Changes to a minibinder against a DUF3090 domain-containing protein

The binder covers a surface made of a helix, a neighbouring strand and nearby loops on a DUF3090 domain-containing protein from Microthrixaceae. The helix presents both hydrophobic and charged side chains, while the strand offers backbone groups for hydrogen bonding. The binder, a 64-residue minibinder, pairs its first strand with this target strand and rests its second strand and second helix against the target helix.

Target sequence: MSEMFDHPDDFLPGAVGDPGARVFYLQARDGHRITTLRCEKEQVLALAQFLMRLVGDEGAIEPLGELIEPVIEGFTVGNLLVSAEDADGSVLVVAEELVPESDDAPASGEPRELQVRMTAATARGFAQRAGRLLAGSRPICELCGRPMDPHGHACPRLN

Starting binder sequence: MSSPKFRIKISYDKEKKKKNGENGGISIELIPLNATPEELEKALNLFKPYFSEKQIEEYRRKVQ

Backbone model:
């Protein structure tokens, strides 16, 4: 089953819980329609990094709302797919349901997916929120994706 | 609305995270959908730090 948000009112990462035990989410909202997906911190960071690479760090940044609580969880994100649409510079994000390899997987149908199409400004807003969300941990190197020491690290891909 | 030239796939593997540390569970792929060799090089240049030299050569072969 596939769900599509075409330029929703919000698309943002969020987290709920105590430090060290936070659960991370992606949330899309268009009016009364809200879809919230469970994901990992690493997925939020990777998505933010690739969105910023696709749209560039110069340009408008869309102000975001807040994560809508209480969280009504949809599926857990397995894969994220990111692409740019050439005609207007919009970005498409596809979140695919994590399909467990467990022996007792439910007899469900096809894996679910969420598609979100957004402006470059929204993508920058997503990346900005992701950075703030994780400000309480070591920053992630934008080039290699590894945590940085406060003194920096020697990134083999940056010089 | 046009078709994308390529797609970035971000995969997460919990078992790989346990072995490789906090950020080691993330894998990145470039999927060249309708990219010309010129468009592929543009995309590779944009995302080069995220791909190994071996991956880049594989992508080049797929478009040739």
């Amino acid at each position: 089953m596939s769900e599509m948000f075409d330029h929703p009112d919000d698309f943002l990462p969020g987290a709920v819980g105590d430090p060290g035990a936070r659960v991370f989410y992606l949330q899309a909202r268009d009016g009364h329609r809200i879809t919230t997906l469970r994901c990992e911190k690493e997925q939020v960071l990777a998505l933010a990094q690739f969105l910023m690479r696709l749209v560039g760090d110069e340009g408008a940044i869309e102000p975001l709302g807040e994560l809508i609580e209480p969280v009504i969880e949809g599926f857990t994100v397995g894969n994220l797919l990111v692409s740019a649409e050439d005609a207007d510079g919009s970005v498409l994000v596809v979140a695919e349901e994590l399909v467990p390899e467990s022996d007792d997987a439910p007899a469900s149908g096809e894996p679910r997916e969420l598609q979100v199409r957004m402006t470059a400004a929204t993508a920058r807003g997503f990346a900005q929120r992701a950075g703030r969300l994780l400000a309480g941990s070591r920053p992630i190197c934008e080039l290699c994706g590894r945590p940085m020491d406060p003194h920096g690290h020697a990134c083999p891909r940056l010089n | 609305m046009s078709s994308p030239k390529f797609r970035i796939k971000i995969s997460y593997d919990k078992e790989k995270k346990k072995k490789n540390g906090e950020n080691g569970g993330i894998s990145i792929e470039l999927i060249p959908l309708n990219a010309t060799p010129e468009e592929l090089e543009k995309a590779l240049n944009l995302f080069k730090p995220y791909f190994s030299e071996k991956q880049i050569e594989e992508y080049r072969r797929k478009v040739q």

Every structure and outcome here is computed, and none comes from an experiment. Each round changes the reference, meaning the best design so far, and is judged against it.

Round 1. The variant with M1N and P49E is predicted to be an improved binder and becomes the reference. In the binder's second helix, proline only grazes target R53, whereas glutamate forms a salt bridge with it. At the N-terminus, asparagine gives up methionine's contact with target R117 and just reaches target E85. The new charge pair is the likelier source of the gain, but the two changes are not tested separately.

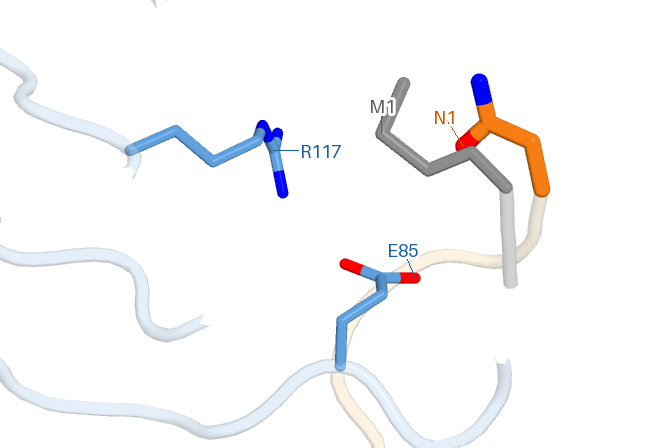
Close-up of M1N with target E85 and R117, showing the old side chain in gray, the new one in orange and target residues in blue. In every panel, a dashed line is a polar contact in that particular model; the text follows the consensus of the predictions, so the two can differ.

Round 2. The N1Y and I26A variant is expected to bind the target less well, so the reference stays. Isoleucine in the binder's second strand lies against E42, Q43 and A46 of the target helix, and the much shorter alanine keeps no steady contact. Position 1 is peripheral either way, with tyrosine brushing target A87. Lost packing at position 26 is the more plausible cause, though N1Y may contribute.

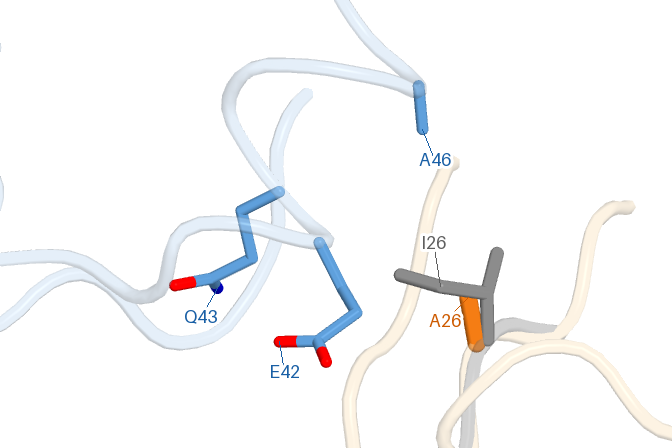
Close-up of I26A with target E42, Q43 and A46.

Round 3. Per the model, S3D probably leaves recognition of the target intact, and it is not kept. Position 3 lies in the binder's N-terminal loop, where neither serine nor aspartate holds a steady contact with the target. In this setting the added carboxylate appears to have no partner.

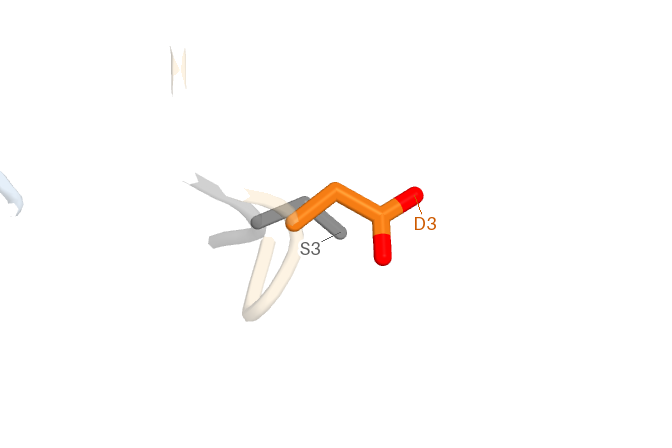
Close-up of S3D, with the old binder laid onto the new pose and no target residue near enough to draw.

Round 4. Relative to the reference, S3D with P4A is predicted to bind better, and both changes are carried forward. Aspartate now lies against target D86 and hydrogen bonds to the backbone of target D86 and A87. It also makes a backbone hydrogen bond with target E85, despite their like charges, and binder S2 gains a hydrogen bond to that glutamate. Proline rests on target S83, while alanine only skims target S83 to E85. Since S3D alone makes no difference, removing the rigid proline probably lets the loop settle where aspartate can find partners.

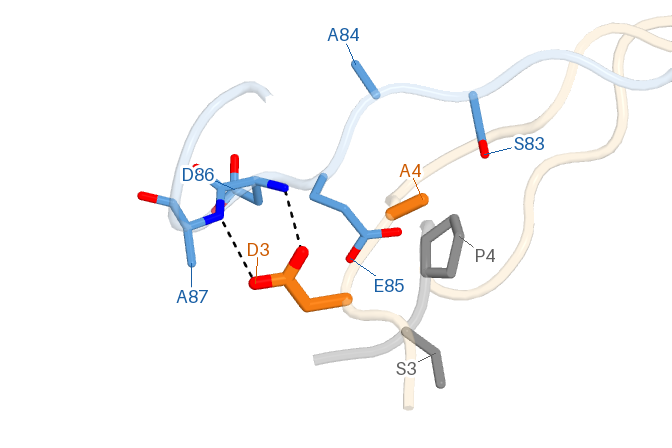
Close-up of S3D and P4A with target S83 through A87.

Round 5. The variant with I8W and Y50F behaves in the model as a compromised binder and is dropped. Tryptophan in the binder's first strand keeps the contact with target F50 and the backbone bond to target V82, and adds packing against V82. However, binder F6 loses target L54 and binder I28 loses target F50, which suggests that the large ring displaces its neighbours. At binder position 50, tyrosine's packing against target F50 and R53 shrinks to a glancing contact with R53. Either change could be responsible.

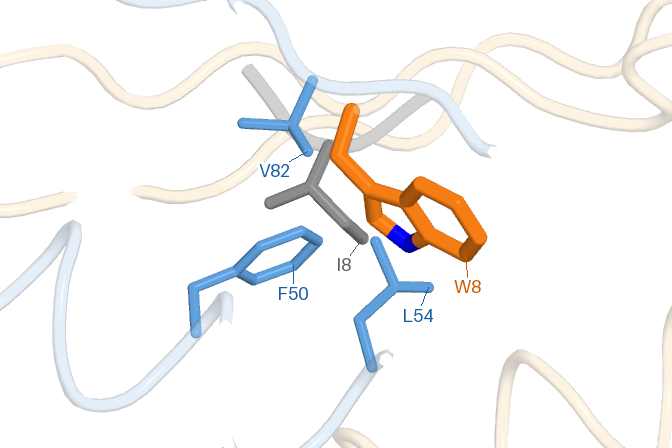
Close-up of I8W with target F50, L54 and V82.

Round 6. The K9I variant is predicted to bind the target worse and is discarded. Both side chains lie across target N79 and L81 from the binder's first strand, so the local contacts do not explain the result. Further away, binder D3 loses its hydrogen bonds with target E85 and D86, while binder Y12 gains one to target E42. The cost may come from a loosened N-terminal loop.

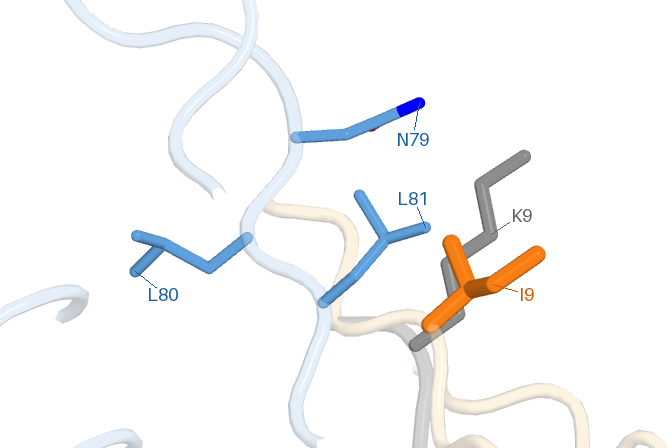
Close-up of K9I with target N79, L80 and L81.

Round 7. Per the model, R7Q with S11T probably preserves recognition of the target, and the reference is unchanged. Both positions are in the binder's first strand. Glutamine covers target L81 and S83 as arginine does, and threonine retains serine's hydrogen bond to target N79. The positive charge at position 7 seems dispensable, and position 11 appears to have room for an extra methyl group.

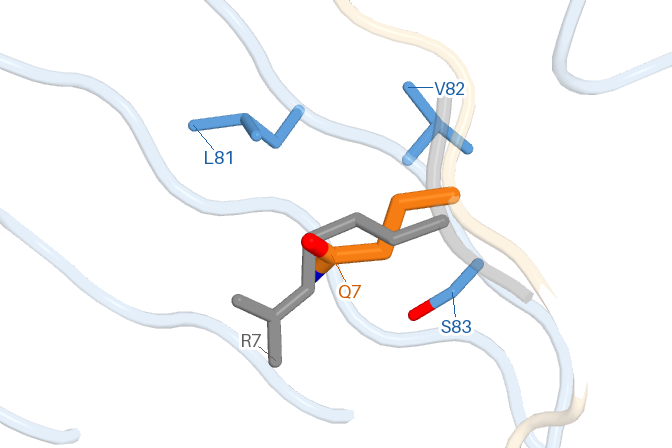
Close-up of R7Q with target L81, V82 and S83.

Round 8. Compared with the reference, D3E with A4K is expected to bind worse, and neither is kept. Glutamate has aspartate's charge but is one methylene longer, and it loses the hydrogen bonds to the target's E85 to A87 segment, merely grazing D86. Lysine at position 4 lies against target S83 and forms a salt bridge with target E85, while binder S2 loses its bond to that residue. The new charge pair apparently cannot make up for the lost hydrogen bonding.

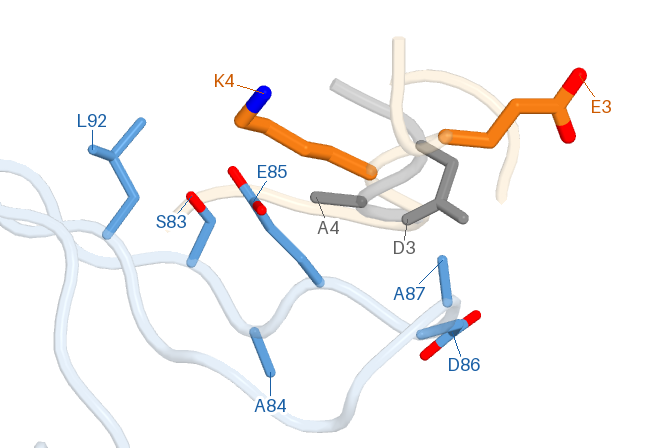
Close-up of D3E and A4K with target S83 through A87 and L92.

Round 9. The variant with D3S and A4K is modelled as a weaker binder and is set aside. Serine hydrogen bonds to target E85 but lacks aspartate's bonds to the backbone of target D86 and A87. Lysine rests against target E85 and L92, binder S2 again loses its hydrogen bond, and binder I26 leaves target Q43. This round and the previous one both remove aspartate and add lysine, so the two effects cannot be separated.

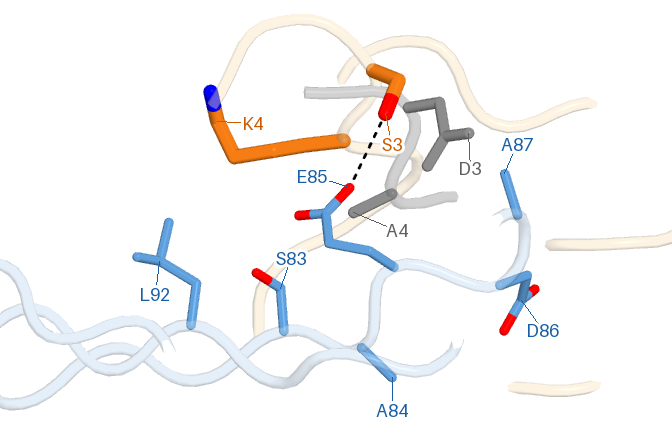
Close-up of D3S and A4K with target S83 through A87 and L92.

Round 10. The F6Q and Y12K variant has poorer predicted binding, and the reference stands. Near one end of the binder's first strand, polar glutamine gives up phenylalanine's hydrophobic contact with target L54. At the other, lysine keeps tyrosine's contact with target Q43, forms a salt bridge with target E40, and adds contact with target L98 and a backbone bond to target G78. Meanwhile binder K17 loses its salt bridge with target E42. The losses seem to outweigh the gains, though neither change is isolated.

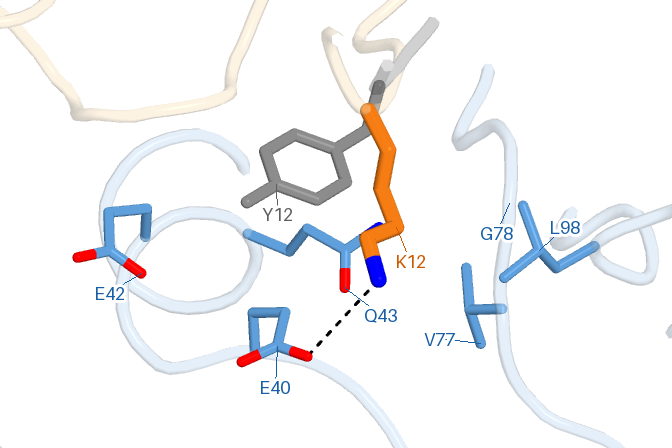
Close-up of Y12K with target E40, E42, Q43, V77, G78 and L98.

Round 11. According to the model, S11T with S27D probably leaves recognition as it is, and the pair is not adopted. Threonine again preserves the hydrogen bond to target N79, consistent with either small hydroxyl side chain serving there. Position 27, in the binder's second strand, has no lasting contact with the target as serine or aspartate, which may be why the added charge is tolerated.

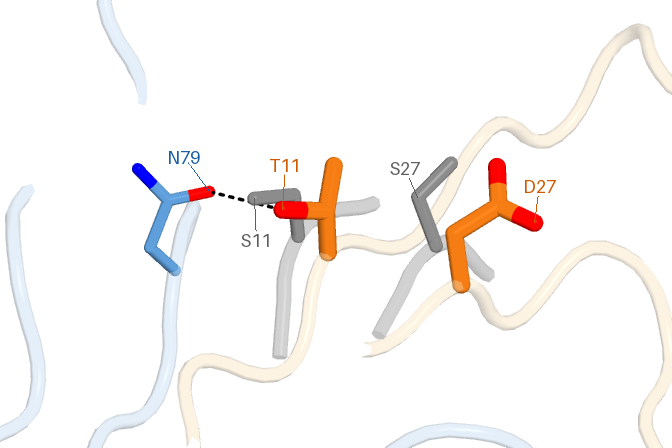
Close-up of S11T and S27D with target N79.

Round 12. Relative to the reference, Y12L with Y50T is predicted to bind about the same and is not carried forward. Leucine takes over tyrosine's packing against target E40 and Q43. In the binder's second helix, threonine still touches target F50 and now hydrogen bonds to target R53. Neither position seems to require an aromatic ring. Binder K17 also loses its salt bridge with target E42 here, so that loss alone is an unlikely explanation for round 10.

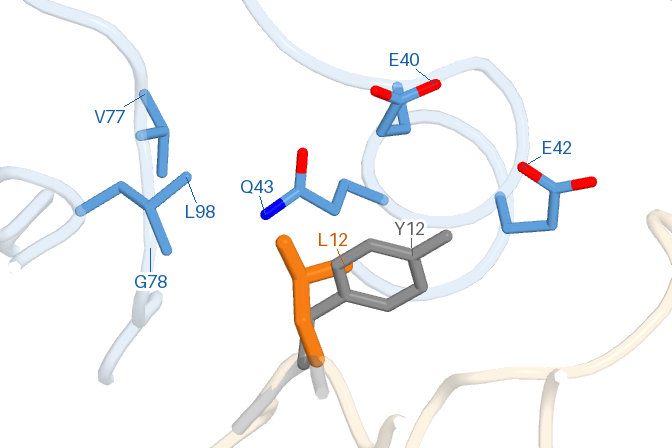
Close-up of Y12L with target E40, E42, Q43, V77, G78 and L98.

Round 13. Variant K14P is computed to be an improved binder and becomes the reference. Lysine at the start of the binder's first helix has no stable partner on the target, whereas proline sits against target L98. Binder Y12 gains a backbone bond with target G78, extending the strand pairing, and binder K17 gains a salt bridge with target E40 while packing less against E42. Proline often suits the first turn of a helix, and here it may both supply a hydrophobic contact and hold its neighbours in place.

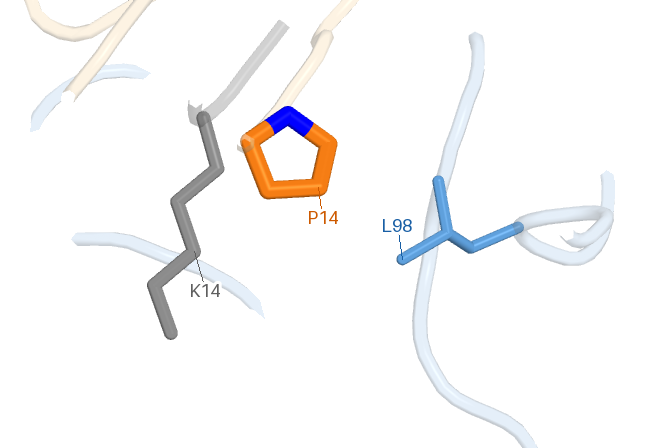
Close-up of K14P with target L98.

Round 14. The R7Q variant is expected to bind the target about equally, so arginine stays. Glutamine maintains the contact with target L81 and also reaches target S83. Tested alone, the change supports the reading of round 7: this strand position seems to use the stem of its side chain for packing, with little need for a charged tip.

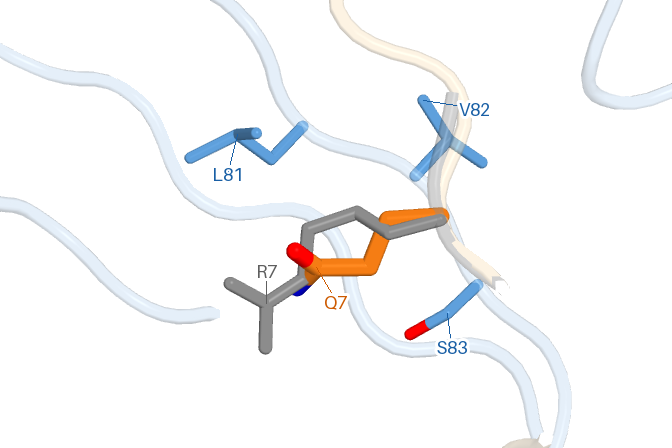
Close-up of R7Q with target L81, V82 and S83.

Round 15. Per the model, R7Q with I8L probably has little effect on recognition, and neither is retained. Glutamine still lies along target L81. Leucine keeps isoleucine's contact with target F50 and the backbone bond to target V82. Binder I10 picks up target L47 and binder Y50 picks up target R53, without evident benefit. Leucine matches isoleucine in size and seems to fit without the displacement seen in the tryptophan variant.

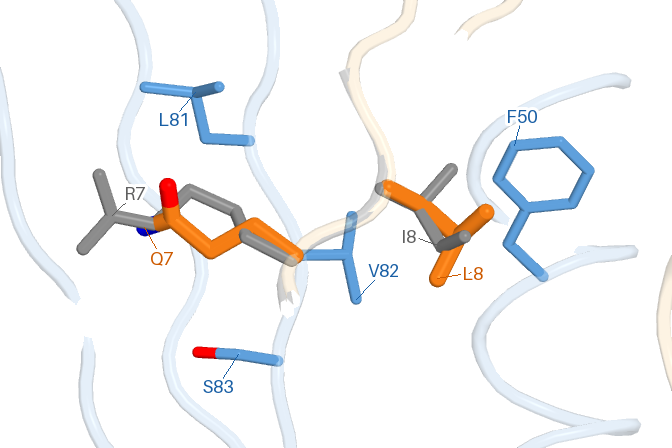
Close-up of I8L and R7Q with target F50, L81, V82 and S83.

Round 16. Against the reference, F6Y with I8L is predicted to bind much the same, and the reference holds. Tyrosine rests on target L54 as phenylalanine does, and leucine again reproduces isoleucine's contacts. Set beside the glutamine of round 10, this suggests that position 6 benefits from a ring that covers target L54 and can tolerate an added hydroxyl.

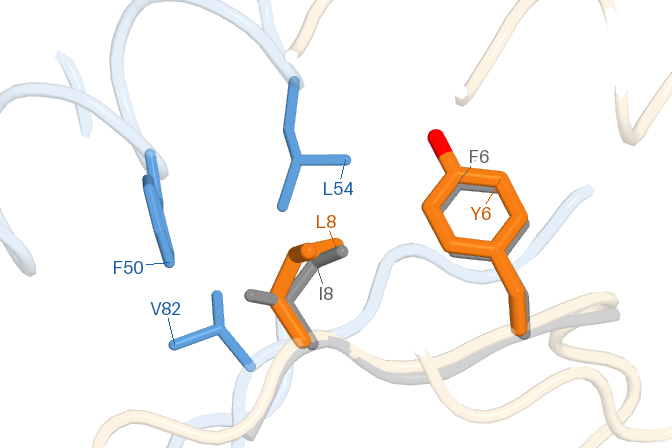
Close-up of I8L and F6Y with target F50, L54 and V82.

Round 17. Variant K19R behaves in the model as a binder equivalent to the reference and is not kept. The change swaps one long, positive side chain for another in the binder's first helix. Neither engages the target steadily, so the interface has little to gain or lose.

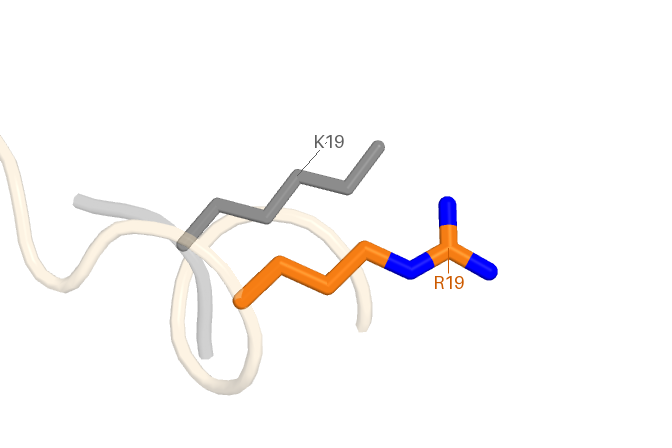
Close-up of K19R, with no target residue near enough to draw.

Round 18. The Y50F variant is predicted to bind the target about equally, and tyrosine remains. Phenylalanine in the binder's second helix keeps the contact with target F50 and also lies against target R53, so the hydroxyl appears unnecessary. This points to I8W as the likelier cause of the decline in round 5, although the reference has since acquired K14P.

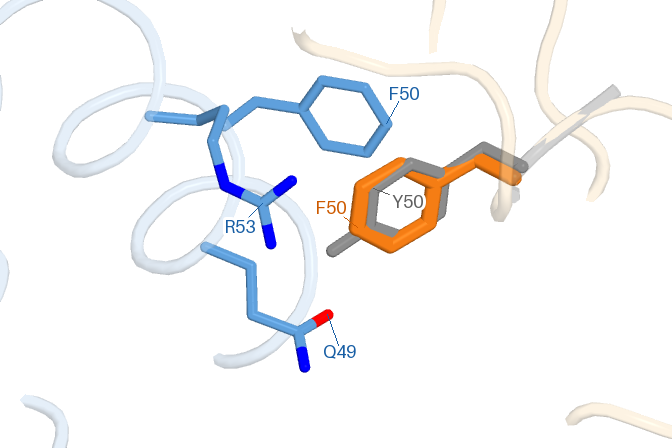
Close-up of binder Y50F with target Q49, F50 and R53.

The best design overall is the reference from round 13. It carries M1N, S3D, P4A, K14P and P49E, is predicted to bind far better than the starting design, and has a confidently modelled interface.

Final binder sequence: NSDAKFRIKISYDPEKKKKNGENGGISIELIPLNATPEELEKALNLFKEYFSEKQIEEYRRKVQ

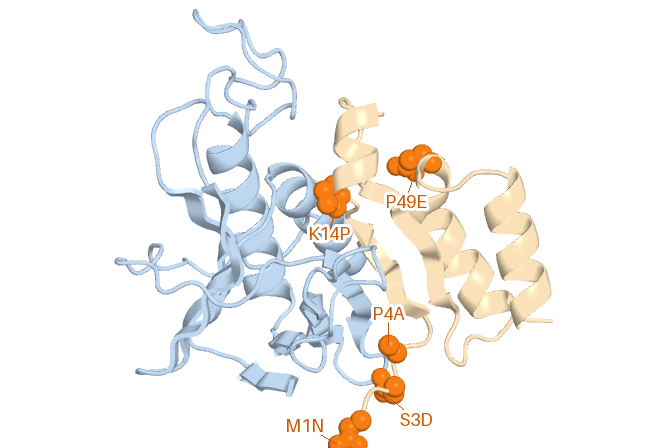
The whole final complex, with the target in pale blue, the binder in pale orange and the side chains that differ from the start as orange spheres.

The predictions favor a binder whose first strand pairs with the target strand, through backbone bonds from binder positions 8, 10 and 12 to target V82, L80 and G78. Hydrophobic binder residues F6, I8, I10, I28 and F47 cover the target helix around A46, F50 and L54, with binder I26 against target E42 and Q43. On the binder, position 6 accepts phenylalanine or tyrosine, position 8 isoleucine or leucine, and position 11 serine or threonine. Positions 7, 12 and 50 tolerate replacements that preserve their packing.

Around this core, the predictions favor binder aspartate 3 together with alanine 4 beside target E85 to A87, and proline 14 against target L98. They probably also favor glutamate 49 opposite target R53. They disfavor isoleucine in place of binder K9. On the less certain evidence of paired changes, they also disfavor tryptophan at 8, alanine at 26, glutamine at 6 with lysine at 12, and replacing aspartate 3 while putting lysine at 4. A new salt bridge is not expected to help if it comes at the expense of established packing or hydrogen bonds.